# Shaping a nanobody against a Micrococcales AAA domain

The target was an AAA domain-containing protein from Micrococcales: MNEPRQPDGALILISAPPGTGKSTVLPHMISLARGRAVVADIDEVLEHGTLLGVKVADRSAAAIWPAYDRLWERITSFVTRSGFDMVLFAQVLDKHPAPGAGTVIGWEIDDDVRDIRLQNRQESKATIADARLDAIALRKLLPRSSIIYTSRAETPERCADALWRAVEPHLQSK

The starting binder was a 114-residue nanobody: QVQLVESGGGLVQAEGSLRLSCLVSGDVGKFATLGWYRQAPGKQREFVARIFSNDVTIYADSVRGRFTISKDNSKKTLYLQMGSLQPEDTAVYYCRLRYRPSYWGQGTQVTVSS

Backbone model:
Amino acid sequence: MNEPRQPDGALILISAPPGTGKSTVLPHMISLARGRAVVADIDEVLEHGTLLGVKVADRSAAAIWPAYDRLWERITSFVTRSGFDMVLFAQVLDKHPAPGAGTVIGWEIDDDVRDIRLQNRQESKATIADARLDAIALRKLLPRSSIIYTSRAETPERCADALWRAVEPHLQSK
Amino acid sequence: QVQLVESGGGLVQAEGSLRLSCLVSGDVGKFATLGWYRQAPGKQREFVARIFSNDVTIYADSVRGRFTISKDNSKKTLYLQMGSLQPEDTAVYYCRLRYRPSYWGQGTQVTVSS
Repeated sequence: MNEPRQPDGALILISAPPGTGKSTVLPHMISLARGRAVVADIDEVLEHGTLLGVKVADRSAAAIWPAYDRLWERITSFVTRSGFDMVLFAQVLDKHPAPGAGTVIGWEIDDDVRDIRLQNRQESKATIADARLDAIALRKLLPRSSIIYTSRAETPERCADALWRAVEPHLQSK
Repeated sequence: QVQLVESGGGLVQAEGSLRLSCLVSGDVGKFATLGWYRQAPGKQREFVARIFSNDVTIYADSVRGRFTISKDNSKKTLYLQMGSLQPEDTAVYYCRLRYRPSYWGQGTQVTVSS
């Protein structure tokens, strides 16, 4: 057998606390990828926050959480084993969906900017405090060289540019 | 359904030690995080400690150096080793599993007498 093996694509995670701007940046990242990578947010499989008719934020949804995790494990595996790179926006994680192979890039903004954004969404003080704990966790989980900071002055387009520059060296495709 | 059951609370004299346990039952996602919170009489519930799957820990300043959070994944159990206890540590201690909504245990009372 003399056919060359197809190399697996890379999985790159962009990990950030709630309120950092993942949904705002996502369409610009898709545009920058220009078909070189599948770009997604981990919440994209939800239909108005539901899966199989159940809101995943509801406590009654506990039975579907393992299925939700398995769904993403299968999606990421199908994409990368087909030879496509994938960029996936996710919350602050202590484990990758694809063990041992992925690159994780952290994304940070100023704490007070994130607080204000979550306050504007009418989030509770407890939720805002949790997001700050996630930011602390990100700094502990990742080396500083793997964390991209974007300032309050940056537009969503410029945030996407900074994130894409961090992602691009890790892509398998050219 | 997810359930969290705390145990190990009780009455202890100042400078004493206690070990709290939290048994996590039910089917939960890989990406959920576990932690301890407490609520003293007349006060809001406050963060105590959090642990990640790679054993990175975060502590509230008021407990750093005195409390140690740990877990045993094979037993689905979260622990809080509390040392050098003071009357100010008197509270109901809650185990928390955080994902989309939080799950809370029913709490275990810790009372530190002077």

The site combined acidic target residues (Asp43, Asp69, Asp94, Asp130, Asp134) with nonpolar surfaces at Trp65, Leu93 and the helix carrying Leu133, Ala137 and Leu141. Numbering runs sequentially along each chain, without an antibody scheme.

All structures and outcomes here were computed, and none was confirmed by experiment. Each step was compared with the baseline, the best design up to that point.

## Step 1. F31S/V56I/P101A

The F31S/V56I/P101A variant was predicted to bind more avidly than the starting design, and became the baseline.

In CDR1, Phe31 had rested against target Asp69, Leu93, Lys95 and Pro97, whereas serine only grazed Asp69 and Asp94. In CDR2, Ile56 kept valine's contacts with target Lys140 and Leu141. In CDR3, Ala101 stayed against target Ala57 and Asp58 but left Trp65. The contacts thinned overall, so they do not explain the gain.

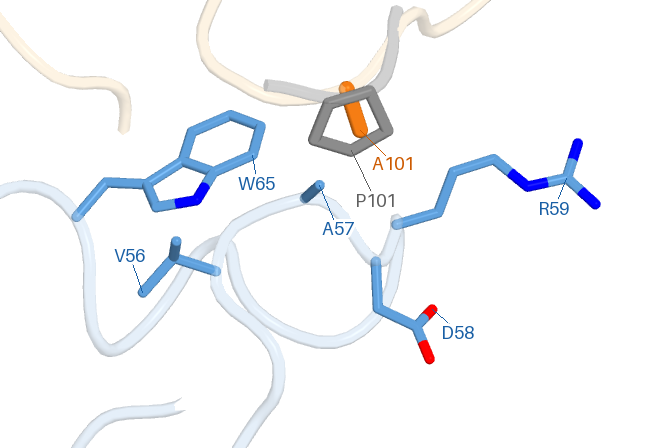
P101A near target Ala57, Asp58 and Trp65, with the old side chain gray, the new one orange and target residues blue. Here and below, any dashes link polar atoms that lie close in one sampled model; the discussion ignores those that don't recur across predictions.

## Step 2. S31N/F52Y

The S31N/F52Y mutant looked like an improvement in the model, and was carried forward.

Asn31 reached far enough to hydrogen bond with the target's Lys95 backbone. In CDR2, Phe52 had touched only target Ala137. Tyrosine also met Leu93 and Asp134, and hydrogen bonded to the Asp134 side chain and the backbone of Leu133 and Asp134. A hydroxyl-tipped ring plausibly suited this partly polar surface, though either replacement could have supplied the gain.

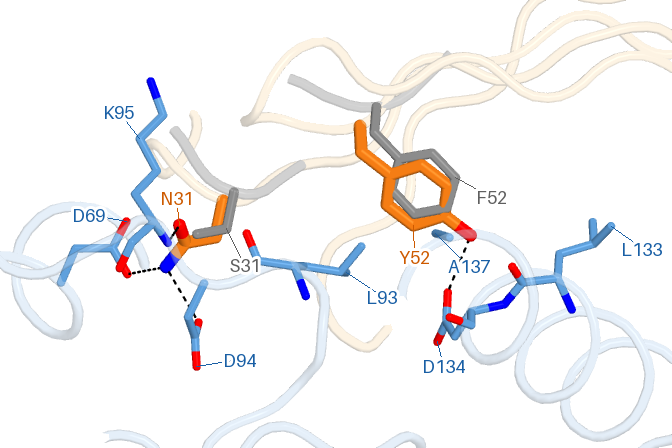
F52Y and S31N with target Leu93, Lys95, Leu133, Asp134 and Ala137.

## Step 3. Y52E/Y103S

With Y52E/Y103S included, the binder was expected to fall far below the baseline, which stood.

The variant could not be placed reliably on the target. It lacked both Tyr52 and CDR3's Tyr103, which had lain against target Arg59 and Trp65 and hydrogen bonded to the Arg59 backbone. Glutamate at 52 may also have been repelled by target Asp134.

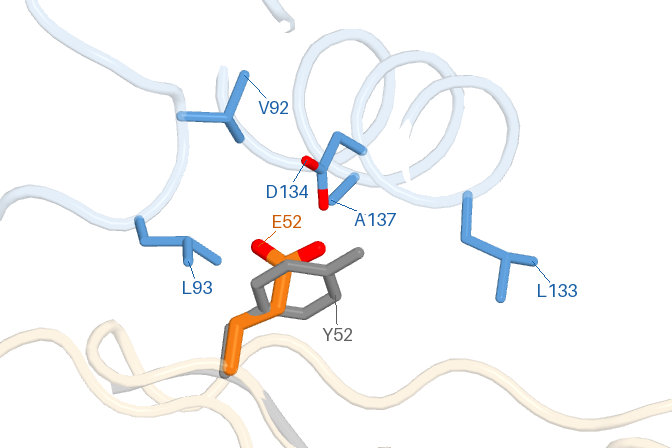
Y52E laid onto the earlier design's pose, near target Leu93, Leu133, Asp134 and Ala137.

## Step 4. G29H/I56V

The computation for G29H/I56V gave tighter binding, and this design became the baseline.

Gly29 in CDR1 had only skimmed the target. Histidine settled against target Trp65 and Asp69 and hydrogen bonded to the aspartate, a natural role for a polar ring between aromatic and acidic neighbors. The restored Val56 touched target Leu141 as well as Ala137 and Lys140. Both replacements added contact, so the credit could not be divided.

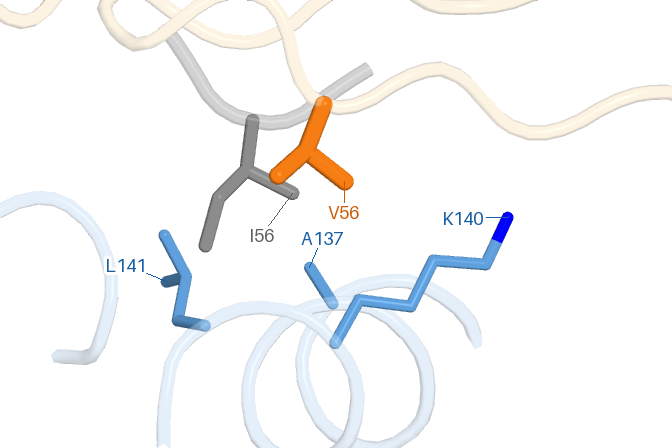
I56V beside target Ala137, Lys140 and Leu141.

## Step 5. N31A/Y52G

The N31A/Y52G variant was predicted to bind about as well as the baseline, and was not adopted.

Ala31 lost asparagine's hydrogen bond, by then to the target's Leu93 backbone, and Gly52 gave up the tyrosine's whole network. Binder Asn54 gained contact with target Asp94, including a hydrogen bond to its backbone, which may have compensated. Despite its many contacts, Tyr52 was dispensable in this setting.

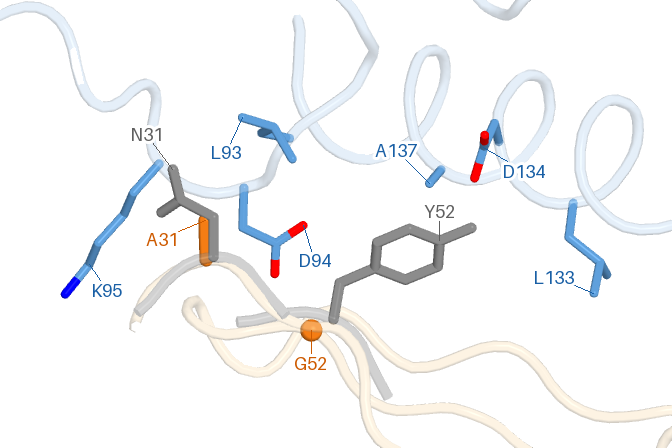
Y52G and N31A with target Leu93, Asp94, Lys95 and Asp134.

## Step 6. Y99E/R100Y

The Y99E/R100Y mutant looked like a setback in the prediction, and was dropped.

Both CDR3 positions still touched target Trp65. However, Glu99 lost tyrosine's hydrogen bond to target Asp94, and Tyr100 traded arginine's salt bridges with Asp43 and Asp94 for contact with target Val56. Adding negative charge while removing positive charge probably suited this acidic region poorly.

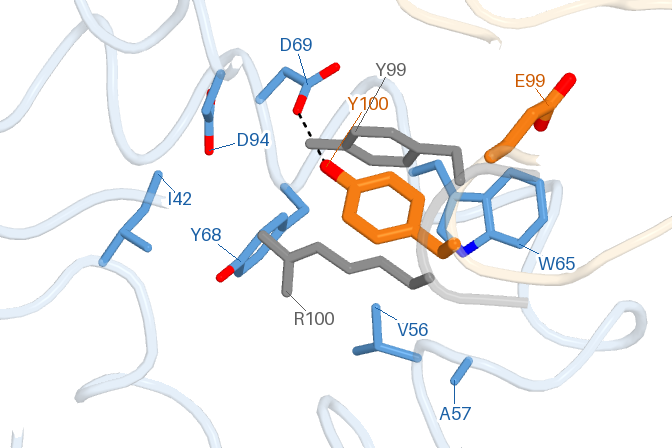
R100Y and Y99E near target Val56, Trp65 and Asp94.

## Step 7. Y99S/R100Y

A binder carrying Y99S/R100Y was expected to underperform the baseline, and was set aside.

Ser99 made no lasting contact, while Tyr100 again met target Val56 and Trp65 without salt bridges. The added negative charge was therefore unlikely to be the whole explanation for step 6: losing the original side chains was enough.

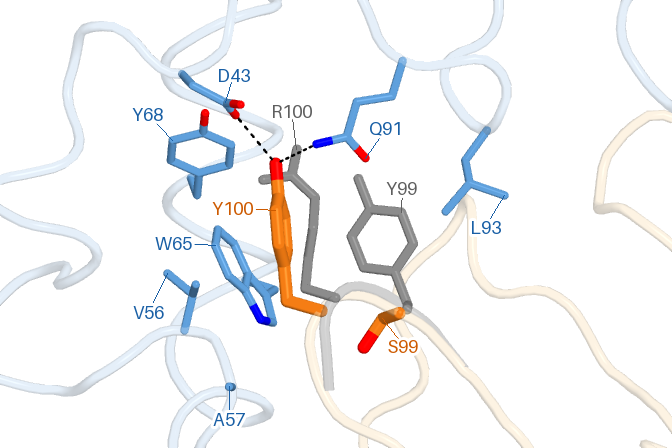
R100Y and Y99S near target Asp43, Val56 and Trp65.

## Step 8. H29Y/V56D/R100I

For H29Y/V56D/R100I, the computed binding was far weaker, and the baseline remained.

No trustworthy binding position emerged, so any cause is an inference. The replacements removed the histidine that bonded to target Asp69, put a charge where valine had met target Ala137 and Leu141, and withdrew arginine from the target's aspartates.

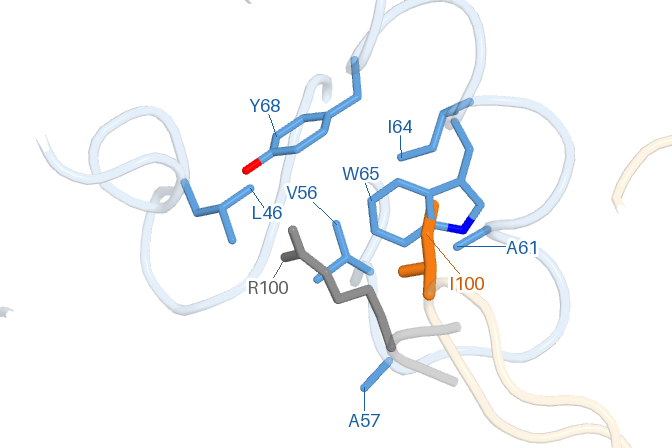
R100I laid onto the earlier design's pose, near target Val56, Ala57, Trp65 and Tyr68.

## Step 9. R50S/N54V

The R50S/N54V variant was predicted to bind more avidly than the baseline, and took its place.

In CDR2, Arg50 had formed salt bridges with target Asp130 and Asp134 and touched Leu133, while Asn54 had touched target Leu141. Neither new residue held a persistent contact, so the contacts leave the gain unexplained. Binder Arg96 and Arg98 also served these aspartates, perhaps making Arg50 redundant.

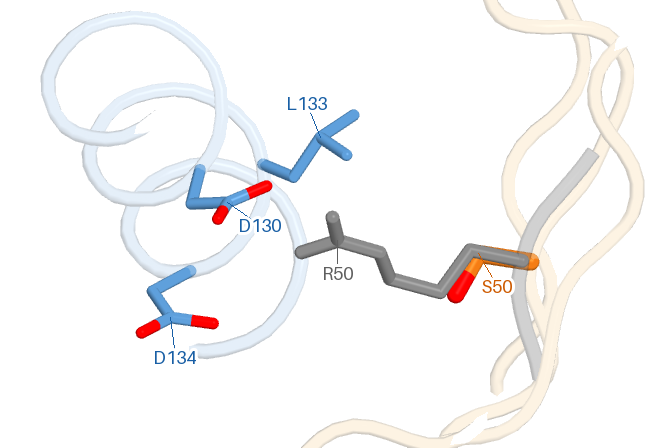
R50S opposite target Asp130, Leu133 and Asp134.

## Step 10. Y99M/R100W

The Y99M/R100W mutant looked like a step backward in the model, and was not kept.

Met99 retained target Trp65 but lost Leu93 and the hydrogen bond to Asp94. Trp100 lay against target Val56, Trp65 and Tyr68, without arginine's salt bridges. Nonpolar bulk apparently could not substitute for the polar interactions of this pair.

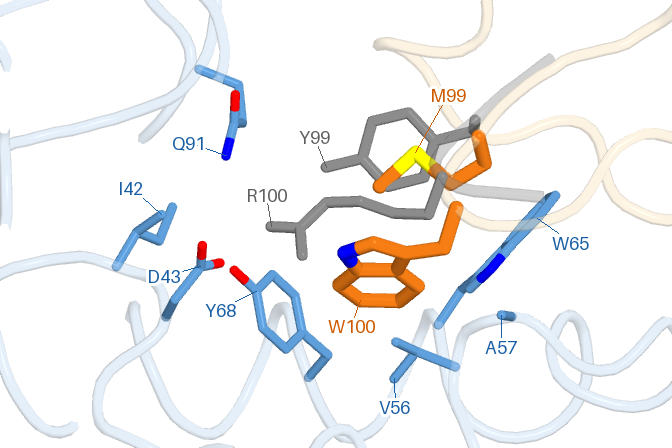
R100W and Y99M with target Asp43, Val56, Trp65 and Tyr68.

## Step 11. A101W/S102D

With A101W/S102D in place, the binder was expected to trail the baseline, which was retained.

Trp101 exchanged alanine's contact with target Asp58 for Arg59, Ala62 and Trp65. Asp102 used its backbone to hydrogen bond with target Arg59, which serine had only brushed. In CDR1, however, Asp27 lost target Ala62 and Ala63, and Lys30 lost its salt bridge with target Asp69. Local gains may have cost the neighboring loop its fit.

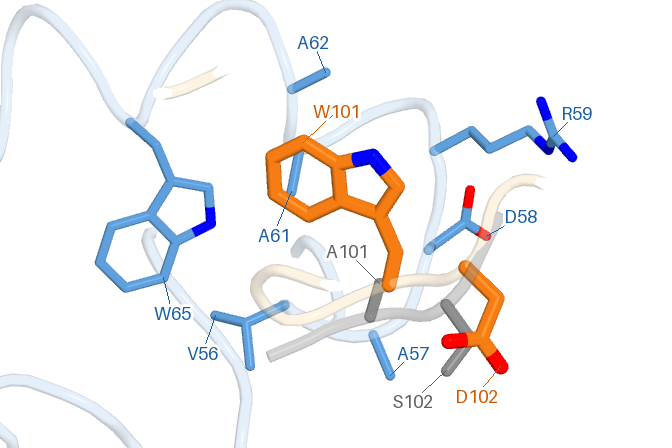
A101W and S102D near target Asp58, Arg59, Ala62 and Trp65.

## Step 12. Y52H/R96N

The computation for Y52H/R96N gave weaker binding, leaving the baseline unchanged.

His52 touched only target Ala137, losing the hydrogen bonds to Asp134. In CDR3, Asn96 gave up arginine's salt bridge with target Asp130. Since glycine had been tolerated at 52, the lost arginine was a reasonable suspect, although that earlier design still carried Arg50.

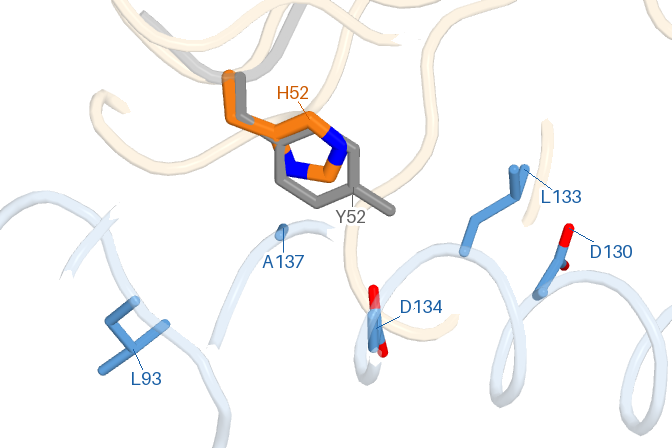
Y52H beside target Leu93, Asp134 and Ala137.

## Step 13. H29G/Y99E/R100P

The H29G/Y99E/R100P variant was predicted to bind far less avidly than the baseline, and was discarded.

Gly29 lost histidine's hold on target Trp65 and Asp69. Glu99 kept only Trp65, and Pro100 touched target Ala57 and Trp65 with no salt bridges. Weakening CDR1 and CDR3 together may explain the size of the drop, and proline may also have constrained the loop.

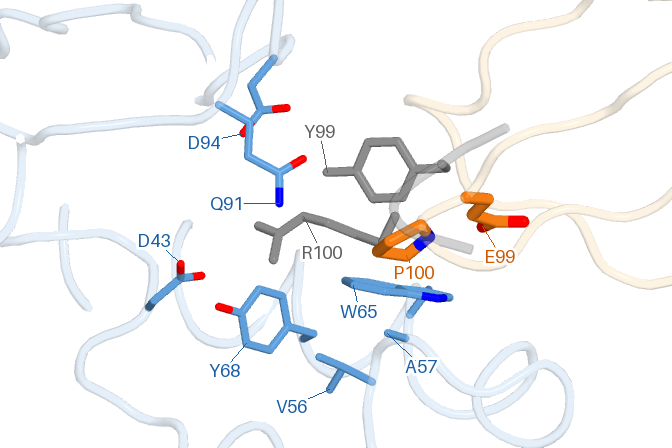
R100P and Y99E near target Asp43, Ala57, Trp65 and Asp94.

## Step 14. R100G/Y103L

The R100G/Y103L mutant looked like a loss in the prediction, and was not carried forward.

Gly100 only grazed target Ala57, leaving Asp43 and Asp94 without their arginine partner. Leu103 made slight contact with target Arg59 and Ala62 and lost tyrosine's hydrogen bond to the Arg59 backbone. Either loss could have accounted for the result.

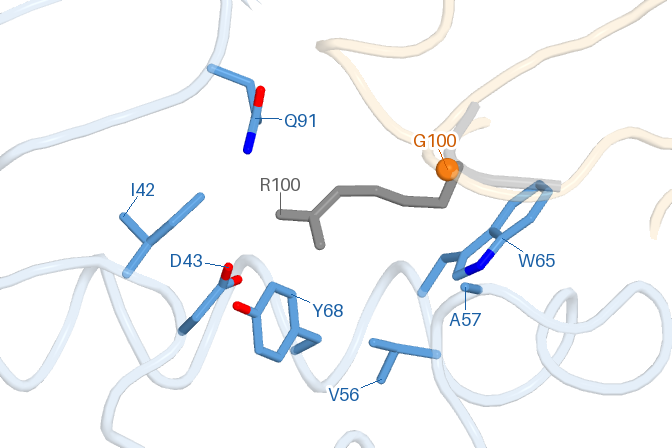
R100G near target Asp43, Ala57, Trp65 and Gln91.

## Step 15. I58T/Y103G

A binder carrying I58T/Y103G was expected to underperform the baseline by a wide margin, and was dropped.

Its placement on the target was too uncertain to assign contacts. In CDR2, Ile58 had covered target Leu133, Ile136 and Ala137, a nonpolar patch that the smaller, polar threonine would probably fit less well. Glycine also removed the ring that had rested against target Arg59.

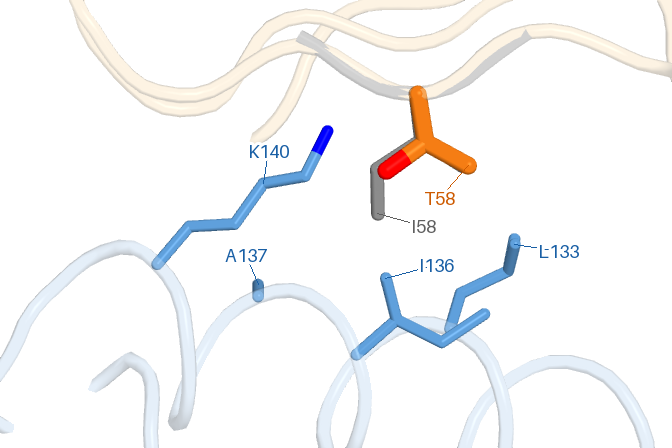
I58T laid onto the earlier design's pose, near target Leu133, Ile136 and Ala137.

## Step 16. S53V/S102E

For S53V/S102E, the computed binding was weaker, and the baseline held.

Position 53 in CDR2 stayed marginal, brushing target Leu93 instead of Leu141. The Glu102 backbone hydrogen bonded to target Arg59, but binder Tyr99 lost target Leu93 and Asp94, and binder Thr33 also lost Leu93. The cost may thus have arisen away from the replaced residues.

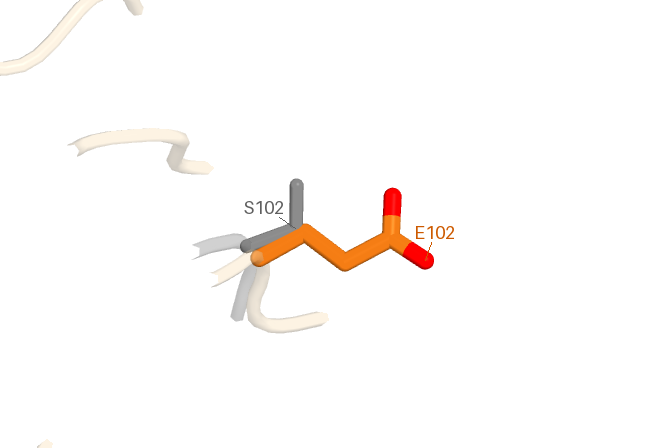
S102E, with no target residue close enough to be drawn.

## Step 17. R96S/Y99F

The R96S/Y99F variant was predicted to bind less avidly than the baseline, and was not adopted.

Ser96 lost the salt bridge to target Asp130, although framework Tyr37 gained a hydrogen bond to that aspartate. Phe99 kept target Trp65 but lost Leu93 and, lacking a hydroxyl, the bond to Asp94. Both replacements removed a partner for a target aspartate, so neither could be blamed alone.

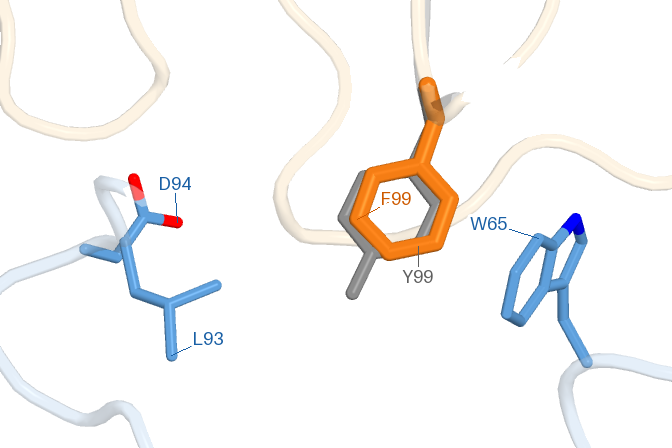
Y99F with target Trp65, Leu93 and Asp94.

## What this target wants from a binder

The best design came from step 9. It carried G29H/F31N/R50S/F52Y/N54V/P101A and was predicted, with a confident interface, to bind far better than the starting nanobody: QVQLVESGGGLVQAEGSLRLSCLVSGDVHKNATLGWYRQAPGKQREFVASIYSVDVTIYADSVRGRFTISKDNSKKTLYLQMGSLQPEDTAVYYCRLRYRASYWGQGTQVTVSS

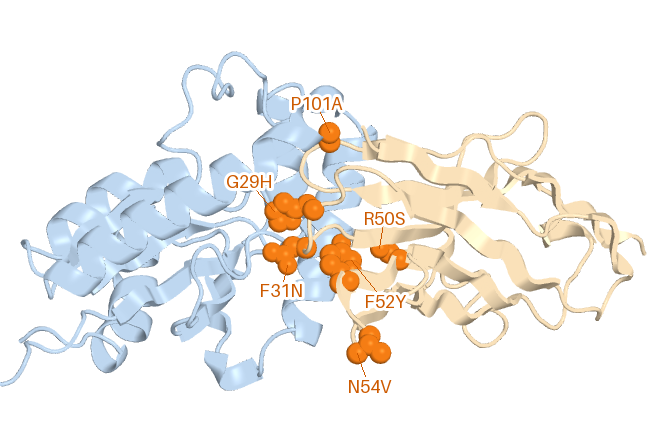
The final complex, with the target pale blue, the binder pale orange and side chains that differ from the start as orange spheres.

The predictions favored a positively charged CDR3, with Arg96 and Arg98 facing target Asp130 and Asp134, and Arg100 facing Asp43 and Asp94. They also favored polar rings: His29 at target Trp65 and Asp69, Tyr99 at Trp65 and Asp94, and Tyr103 at Arg59. Tyr52 fitted well at target Asp134, but was dispensable in one setting. Nonpolar binder Val56 and Ile58 suited the target helix from Leu133 to Leu141.

The predictions disfavored variants that replaced Arg96, Tyr99, Arg100 or Tyr103, put acidic residues at 52, 56, 99 or 102, or placed tryptophan at 101. Because replacements always came in groups, these preferences remain inferences. Extra contacts or salt bridges did not reliably improve predicted binding, and the best design did without Arg50.